# Minibinder design against the toxin RelE

The target is the addiction module toxin RelE from a Patescibacteria bacterium.

Target sequence: MMTLFDEIHEFQKDYKRLNKKYRSLPEDFERLKQALLVSPIPSDKHTTVLTEQGPYQIIKVRMACRALKQSSLRVIYAYEEQKATFTFIELYFKGGKLSQDDERIRSFLKEKLTQE

Starting minibinder: SEEEIIRRIRREALAYARILREYVRRGLEHSPEFRRYFKPLVSLLRQLAMRGALKEAVEVHDEINN

In silico complex, binder last:
């Protein structure tokens, strides 16, 4: 099944927790999804391709937080080019942690690459 | 009008999505024919996104699985 924008359950928990603090989050995330559909791997200096395995590229981008008027949120997602689909893996506030959860990324890739 | 342009793009994109849906139903989503119709669909989804019509883009893409 091809879902244009999918989310792992850990991302959904991140989103729910941060939405309690930042009421602009639904609008901010919609804007991010629009931008990603136009340019799935943005070419700006704040976008990082963390790893590539099989058909998946794992990317970190900044997301604006309109409640704070700055790009203080970080989003990790997997892009599958052949299907043009996005799976959101992690959402975090930069001030709340130093870097992404690498174990989450490894678990996602292990699961997806063993489903063939 | 902007709304009319979005409706026209959506209509064309749905035509591709319905073709792609038949390929998926037949287990042919890895075929060259599927990819040939998929590329125009992705281009139209991008056009919808550029015009702020994300909801429409998602609806069109979902049609492939319907």
């Amino acid at each position: 099944m091809m879902t244009l924008f999918d989310e792992i359950h850990e991302f959904q928990k991140d989103y729910k927790r941060l939405n309690k603090k930042y009421r602009s989050l639904p609008e901010d995330f919609e804007r991010l999804k629009q931008a990603l559909l136009v340019s799935p791997i943005p070419s700006d200096k704040h976008t990082t391709v963390l790893t590539e395995q099989g058909p998946y590229q794992i990317i970190k981008v900044r997301m604006a937080c309109r409640a704070l008027k700055q790009s203080s949120l970080r989003v990790i997602y997997a892009y599958e080019e052949q299907k043009a689909t996005f799976t959101f893996i992690e959402l975090y506030f930069k001030g709340g942690k130093l870097s992404q959860d690498d174990e989450r990324i490894r678990s996602f890739l292990k699961e997806k690459l063993t489903q063939e | 009008s902007e709304e009319e342009i979005i409706r026209r793009i959506r209509r064309e994109a749905l035509a591709y999505a319905r073709i792609l849906r038949e390929y998926v139903r037949r287990g042919l989503e890895h075929s060259p024919e599927f990819r040939r119709y998929f590329k125009p669909l992705v281009s139209l989804l991008r056009q919808l996104a550029m015009r702020g019509a994300l909801k429409e883009a998602v609806e069109v893409h979902d049609e492939i699985n319907n």

All structures and effects on binding described here are computed predictions, and none has been tested by experiment.

## Around the target's L37 and V38

The first mutant combines A49I and A57I. The binder's A49, in helix 2, rests against target L37, while A57, in helix 3, grazes target L4 and L37. The predicted effect on binding is strongly negative. The mutant cannot be placed reliably on the target, perhaps because a branched isoleucine overfills the space an alanine leaves near L37. The starting design remains the incumbent, the best design so far.

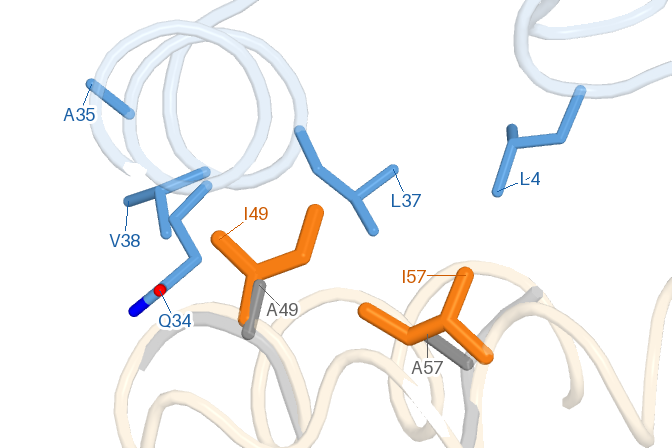
A49I and A57I near target L4, L37 and V38, with old side chains gray, new ones orange and target residues blue. Only one of the repeated predictions is pictured each time, with dashes for its possible hydrogen bonds; the text counts only contacts that most of the models share.

Next come R46L and L54M. R46, in helix 2, lightly touches target L37 and V38, and L54, in helix 3, lies against target F5, K33 and Q34. The pair is predicted to be roughly neutral for binding and is not kept. L46 only brushes V38, while M54 keeps the leucine's partners and adds L37. The backbone of binder A49 gains a hydrogen bond to target Q34, but binder M50 loses its packing with V38. Flexible, nonpolar methionine seems a fair substitute for leucine, and the gains and losses may cancel.

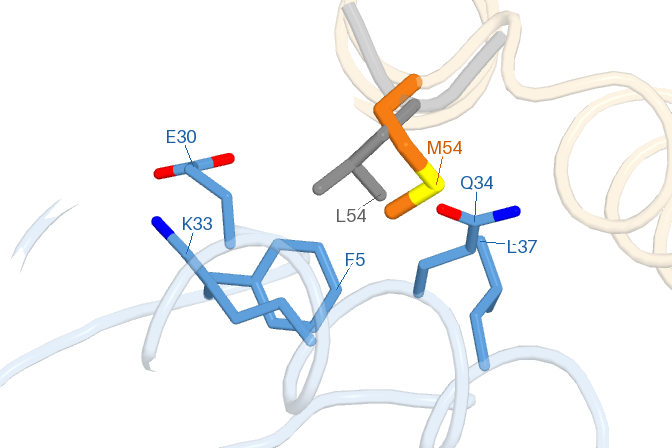
L54M with target F5, E30, K33, Q34 and L37.

R46L is then paired with L45P, whose original leucine makes slight contact with target L37. This mutant's predicted affinity probably sinks far below the incumbent's. No dependable binding arrangement emerges. Since R46L was tolerated in the previous mutant, suspicion falls on the proline, which lacks a backbone NH and could distort helix 2.

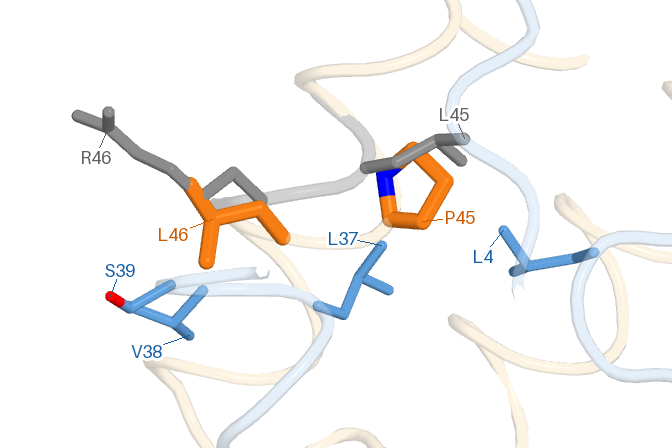
L45P and R46L beside target L4, L37 and V38.

M50P and L54F replace the helix 2 methionine that covers target V38 and the leucine that meets target F5, K33 and Q34. The computed effect on binding is large and negative. The model leaves the binder's position uncertain. Proline could disrupt the end of the helix, or a rigid phenyl ring could fit poorly where leucine sat, and this mutant cannot separate the two.

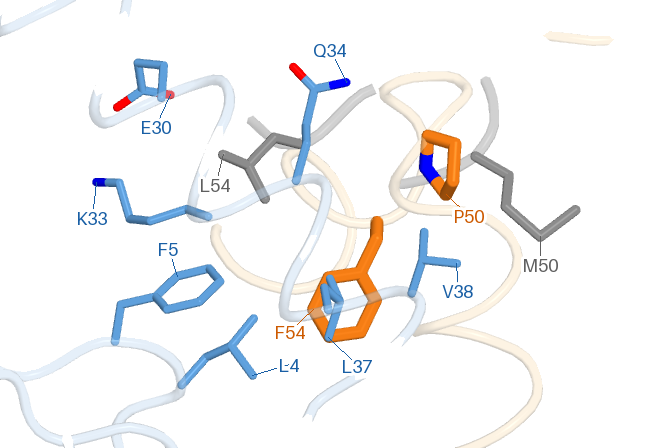
M50P and L54F with target F5, K33, Q34 and V38.

## The target's M2 and the patch from K33 to V38

H30K changes a binder loop residue with no persistent target contact, and F34Y changes a helix 2 residue that leans on target M2. Together they are predicted to be beneficial for binding. Neither K30 nor Y34 holds a steady contact with the target, but binder R46 now forms a hydrogen bond to the backbone of target V38. The benefit may come indirectly, from a shift in how helix 2 sits, and cannot be assigned to either substitution alone. Both are carried forward in the new incumbent.

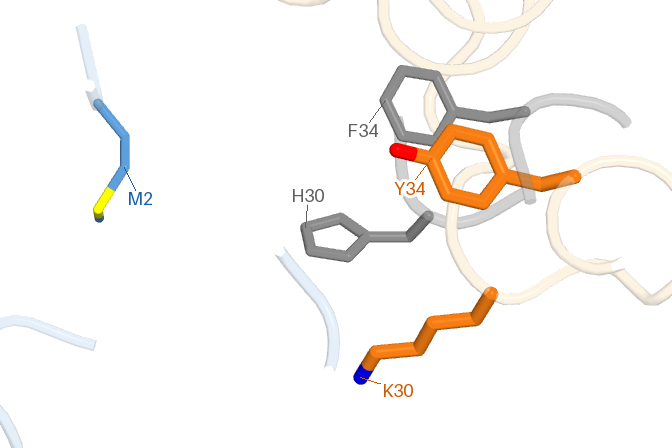
H30K and F34Y, shown with target M2.

L54Y and N65Y put tyrosines at two sites in helix 3. In the incumbent, L54 sits against target F5, K33 and Q34, and N65 just reaches target M1 and M2. Modeled affinity probably drops well below the incumbent's. Y65 rests on M2, but Y54 retains only Q34, and binder V58 also comes away from F5. The larger, more polar tyrosine at position 54 may keep the helix from covering this hydrophobic target residue.

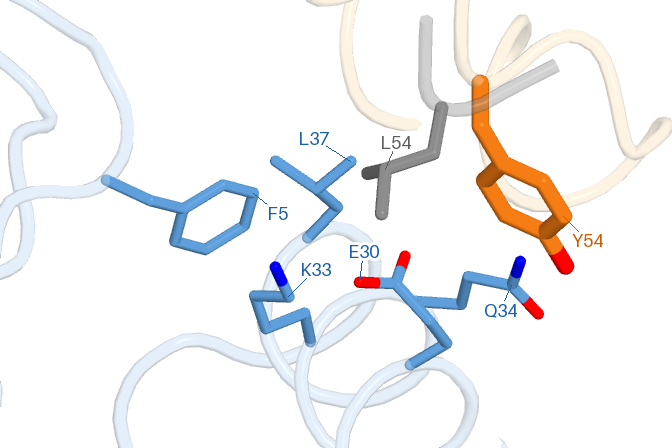
L54Y with target F5, K33, Q34 and L37.

L45Y and M50I alter the helix 2 residues that now lie against target L37 and V38, respectively. Their predicted effect on binding is sharply negative. No trustworthy complex is obtained. Tyrosine brings bulk and a hydroxyl to an aliphatic patch, and the beta-branched isoleucine is shorter and stiffer than methionine, so either could spoil the fit.

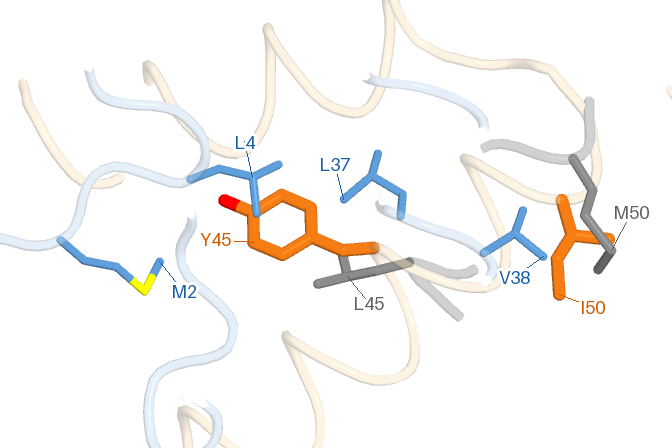
L45Y and M50I near target L37 and V38.

The following mutant carries G52S and N65Y. G52, in the loop between helices 2 and 3, skims target Q34, and N65 skims target M1 and M2. The combination is predicted to be highly detrimental to binding. Its placement on the target is unresolved. Glycine may allow a turn that serine makes less easily, although N65Y has now appeared in two poorly scoring mutants and could contribute.

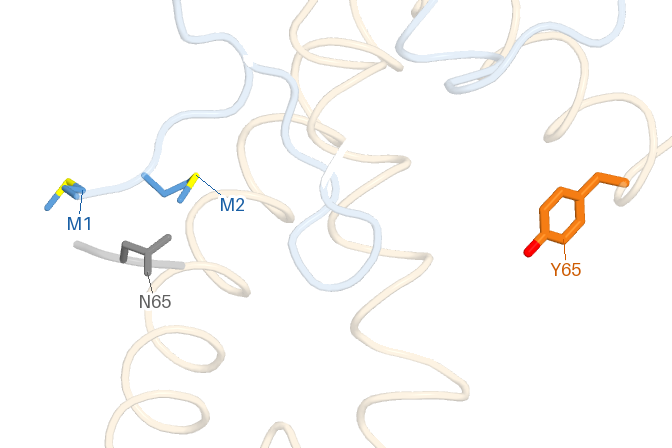
N65Y beside target M1 and M2.

R46N accompanies L54Y in the next mutant. R46 lies on target V38 and hydrogen-bonds to its backbone, while L54 contacts target F5, K33 and Q34. The expected affinity probably falls far short of the incumbent's. The prediction does not settle on a binding mode. Asparagine is likely too short to reproduce the arginine's bond, but the tyrosine at position 54 could account for the loss by itself.

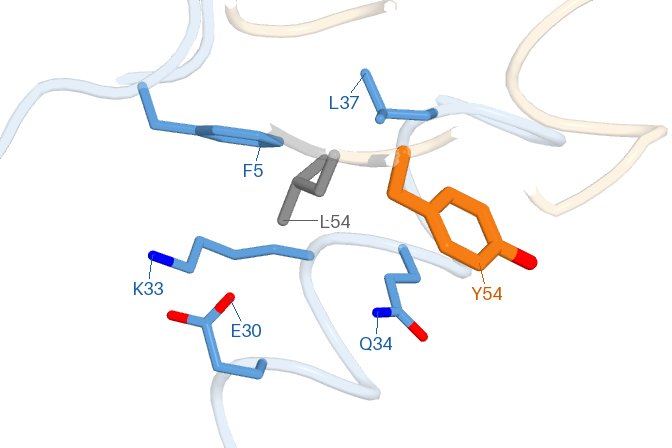
L54Y among target F5, E30, K33 and Q34.

## The Q82 to A84 patch and the rest of the binding face

R35S and F38T both fall in helix 2. R35 has no lasting target contact, whereas the binder's F38 spreads across target Q82, K83 and A84. The modeled effect on binding is strongly negative. S35 grazes Q82, and T38 keeps Q82 alone. Binder H61 gains contact with target T3 and a hydrogen bond to the A84 backbone, evidently without making up the difference. A small, polar threonine probably cannot cover the surface that the phenyl ring did.

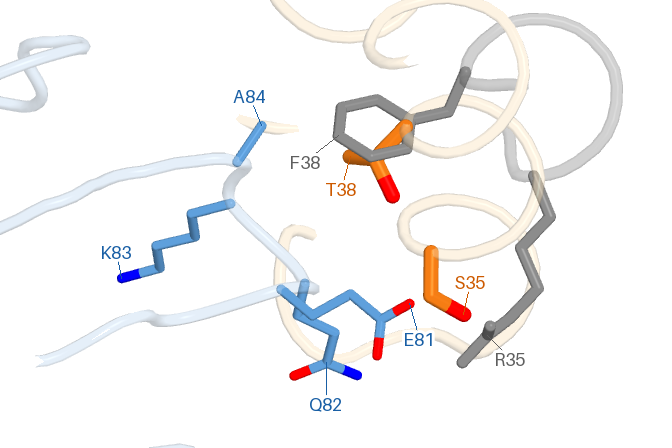
R35S and F38T with target Q82, K83 and A84.

F38Y and L45Y replace the phenylalanine over target Q82, K83 and A84 and the leucine against target L37. Applied to this binder, they are predicted to be very harmful to binding. The model offers no firm placement. F38Y adds only a hydroxyl, but burying one can be costly, and the extra bulk at position 45 is again a plausible problem.

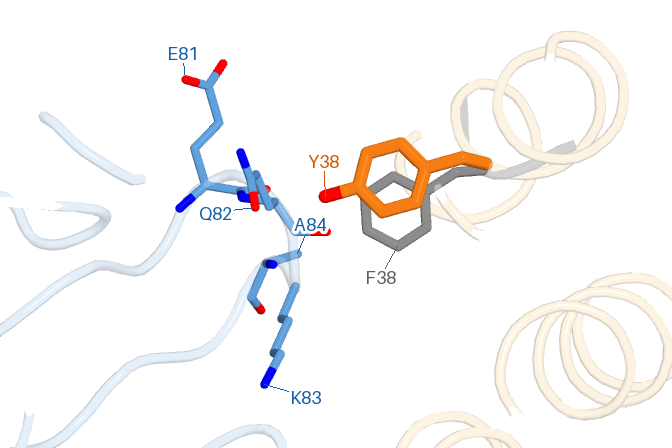
F38Y near target Q82, K83 and A84.

M50F and N65W introduce aromatic rings where M50 covers target V38 and N65 lightly meets target M1 and M2. Predicted affinity probably stays level with the incumbent's, and neither substitution is kept. F50 only brushes V38, and binder R46 loses its hydrogen bond there. Meanwhile W65 lies against target M2 and K83, and binder D62 gains packing with target T3 and hydrogen bonds to T3 and the L4 backbone. A closer fit at the end of helix 3 may offset a looser one at V38. The mutant also shows that position 65 can accommodate a large ring.

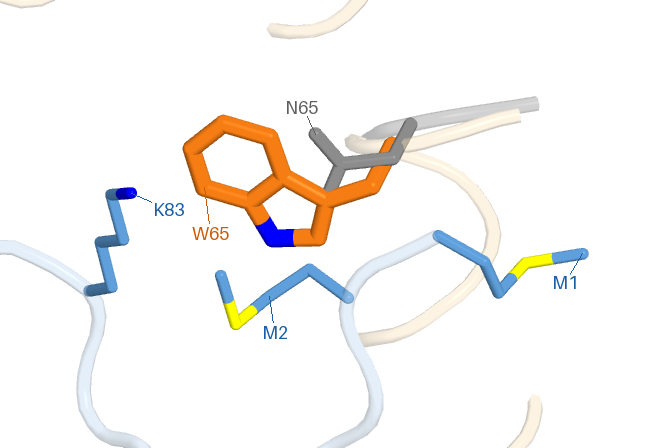
N65W with target M1, M2 and K83.

F38L and A49L place leucines at the binder's contact with target Q82, K83 and A84 and at its alanine contact with target L37. The predicted effect on binding is large and negative. No convincing docked structure results. Leucine lacks the broad, flat face of phenylalanine and is much bigger than alanine, so it may underfill one site and crowd the other, as isoleucine may have done at position 49.

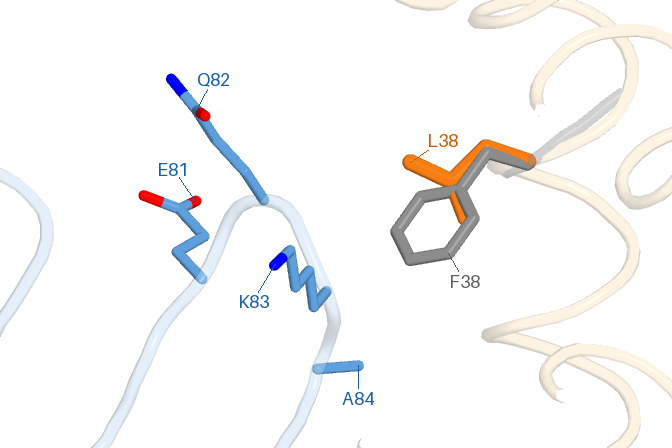
F38L beside target Q82, K83 and A84.

L54Y and V58P change the two helix 3 residues that touch target F5, with L54 also meeting target K33 and Q34. They are predicted to be severely detrimental to binding. The binder's location cannot be established. Proline within the helix probably kinks it, compounding a tyrosine that has accompanied a large predicted loss each time it has appeared at position 54.

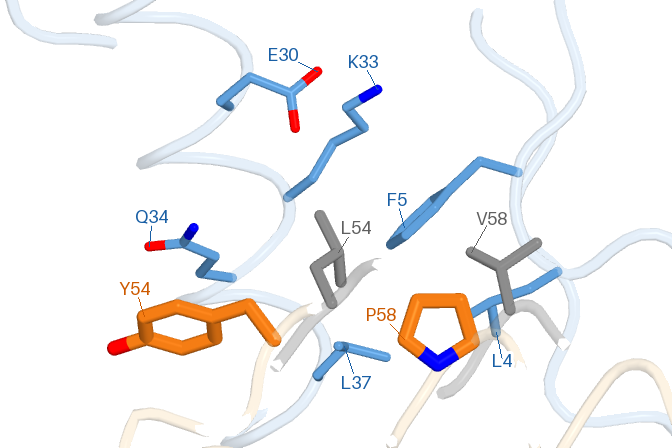
L54Y and V58P with target L4, F5, K33 and Q34.

F38Y is next combined with N65M. The original F38 covers target Q82, K83 and A84, and N65 grazes target M1 and M2. This mutant's computed affinity probably sinks far below the incumbent's. Y38 contacts only K83, hydrogen-bonding to its backbone, while binder H61 loses its own bond to that backbone. M65 settles against M1 and M2, and binder V42 and H61 pick up target A84 and T3, respectively. Binder R46 leaves V38 and bonds to the backbone of target L37. The hydroxyl may displace H61 and shift the binder, though these mixed changes do not fully explain so large a loss.

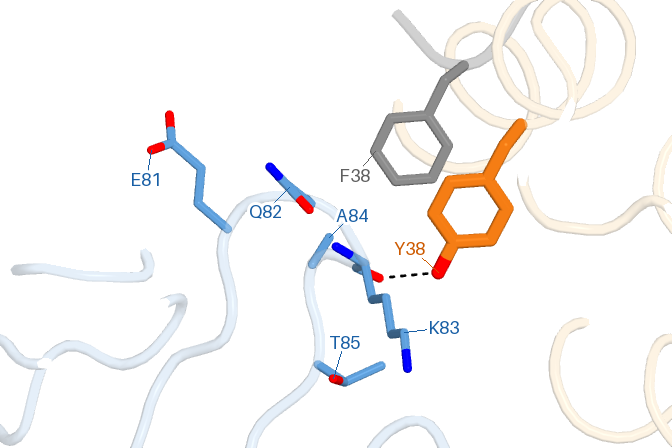
F38Y with target Q82, K83, A84 and T85.

## The target's amino terminus and the K83 to T85 segment

V60A and H61W are neighbors in helix 3. V60 makes no consistent target contact, while H61 lies against target L4 and hydrogen-bonds to the backbone of target K83. The predicted effect on binding is positive. A60 also stays clear of the target. W61 keeps L4, adds target T85 and forms its hydrogen bond with the backbone of target M2 instead. Elsewhere, binder L54 gains target E30 and binder F38 gives up Q82. The indole, with its broad surface and NH donor, plausibly bridges the amino terminus and the strand, although its effect is not isolated from V60A. Both substitutions join the incumbent.

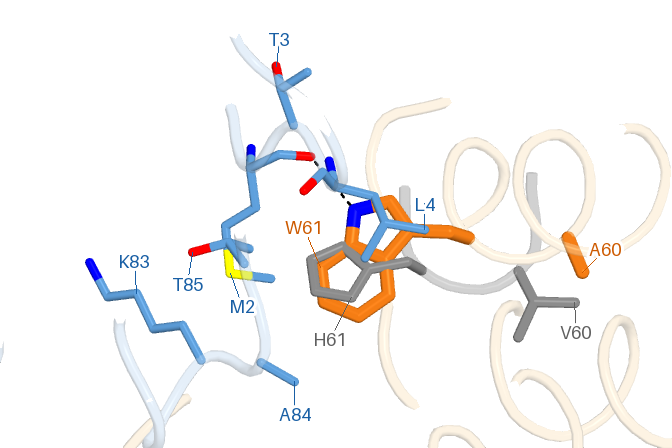
V60A and H61W with target M2, L4, K83 and T85.

F38M and L45Y are made on this background, where F38 rests on target K83 and A84 and L45 has only a light contact with target L37. The pair is predicted to be strongly detrimental to binding. The modeled complex is too uncertain to interpret. Methionine may be too narrow and mobile to replace the ring, but L45Y, common to earlier large losses, is an equally credible cause.

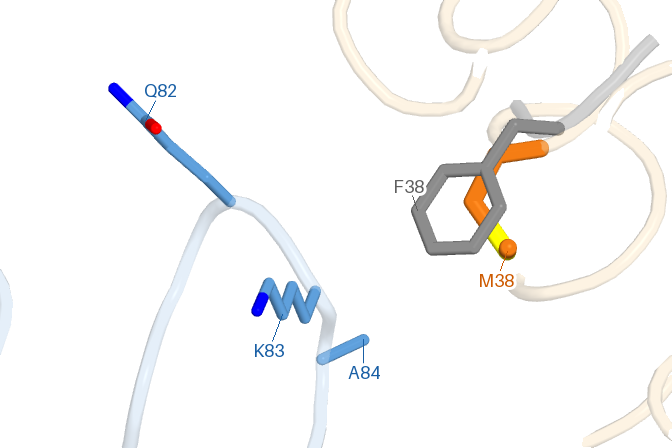
F38M near target Q82, K83 and A84.

R46V and W61I replace two residues that both pack and hydrogen-bond: R46 at target V38, and W61 against target L4 and T85 with its bond to the M2 backbone. Predicted affinity probably ends up far below the incumbent's. V46 only skims L37 and V38, while I61 contacts M2, T3 and L4 but misses T85. Both hydrogen bonds disappear. Earlier mutants held level without the bond at position 46, so losing the tryptophan may matter more.

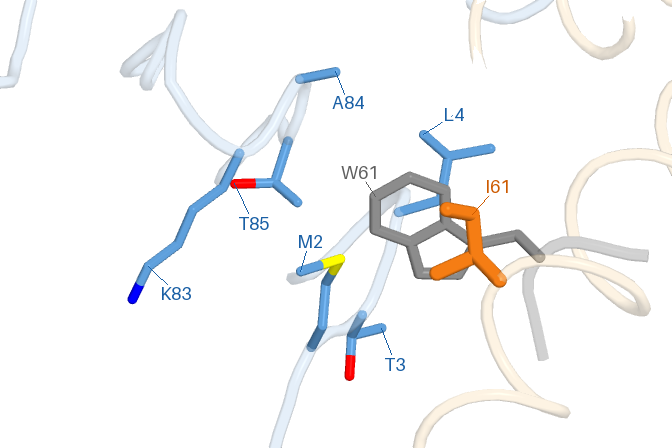
W61I with target M2, T3, L4 and T85.

W61V and N65L change the tryptophan that spans target M2, L4 and T85, along with an asparagine that now lies against target M1 and M2 and hydrogen-bonds to the M2 backbone. The expected effect on binding is strongly negative. The mutant finds no well-defined position on the target. Neither new side chain can form a hydrogen bond, and valine probably leaves much of the indole's space empty.

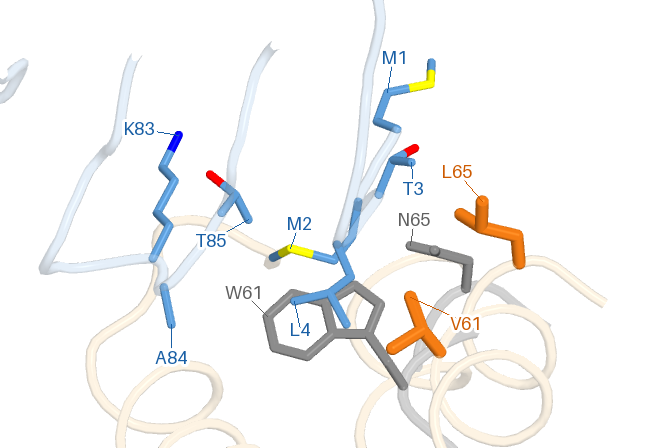
W61V and N65L with target M1, M2, L4 and T85.

## The interface as a whole

The best design carries H30K, F34Y, V60A and H61W. It is predicted to bind far better than the starting design, and its interface is modeled with confidence.

Final sequence: SEEEIIRRIRREALAYARILREYVRRGLEKSPEYRRYFKPLVSLLRQLAMRGALKEAVEAWDEINN

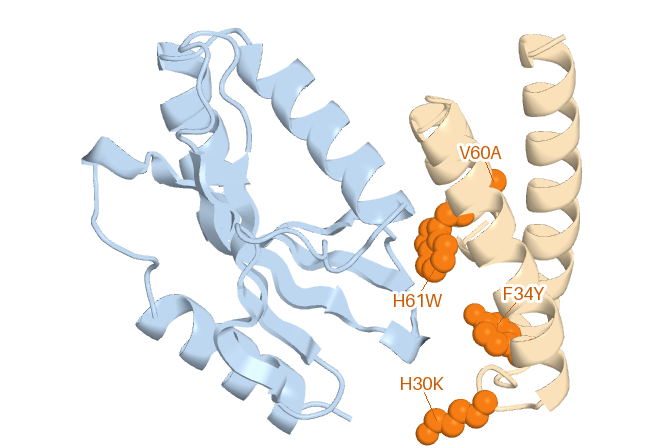
The final complex, with the target pale blue, the binder pale orange and side chains that differ from the start as orange spheres.

The predictions favor a largely nonpolar binder face supported by hydrogen bonds to the target's backbone. Because every mutant changes two residues, the preferences at individual positions are inferences.

On helix 3, they favor tryptophan at 61, covering target L4 and T85 and bonding to M2, over smaller aliphatic residues. Binder I64 and N65 complete the contact with the target's amino terminus. Asparagine at 65 bonds to M2, and tryptophan there is tolerated alongside M50F. Target F5 and the E30 to Q34 stretch are best served by binder V58 and an aliphatic residue at 54, either leucine or possibly methionine.

On helix 2, the predictions favor phenylalanine at 38 against target K83 and A84, as every replacement belongs to a mutant with a large predicted loss. Near target L37 they favor leucine at 45 and a small alanine at 49. Target V38 is met by binder M50 and R46, whose hydrogen bond appears useful but not essential.

The predictions argue against proline in either contact helix, larger side chains at 49 and 57, tyrosine at 45, aromatic rings at 54, and giving up the loop glycine at 52 or the rings at 38 and 61.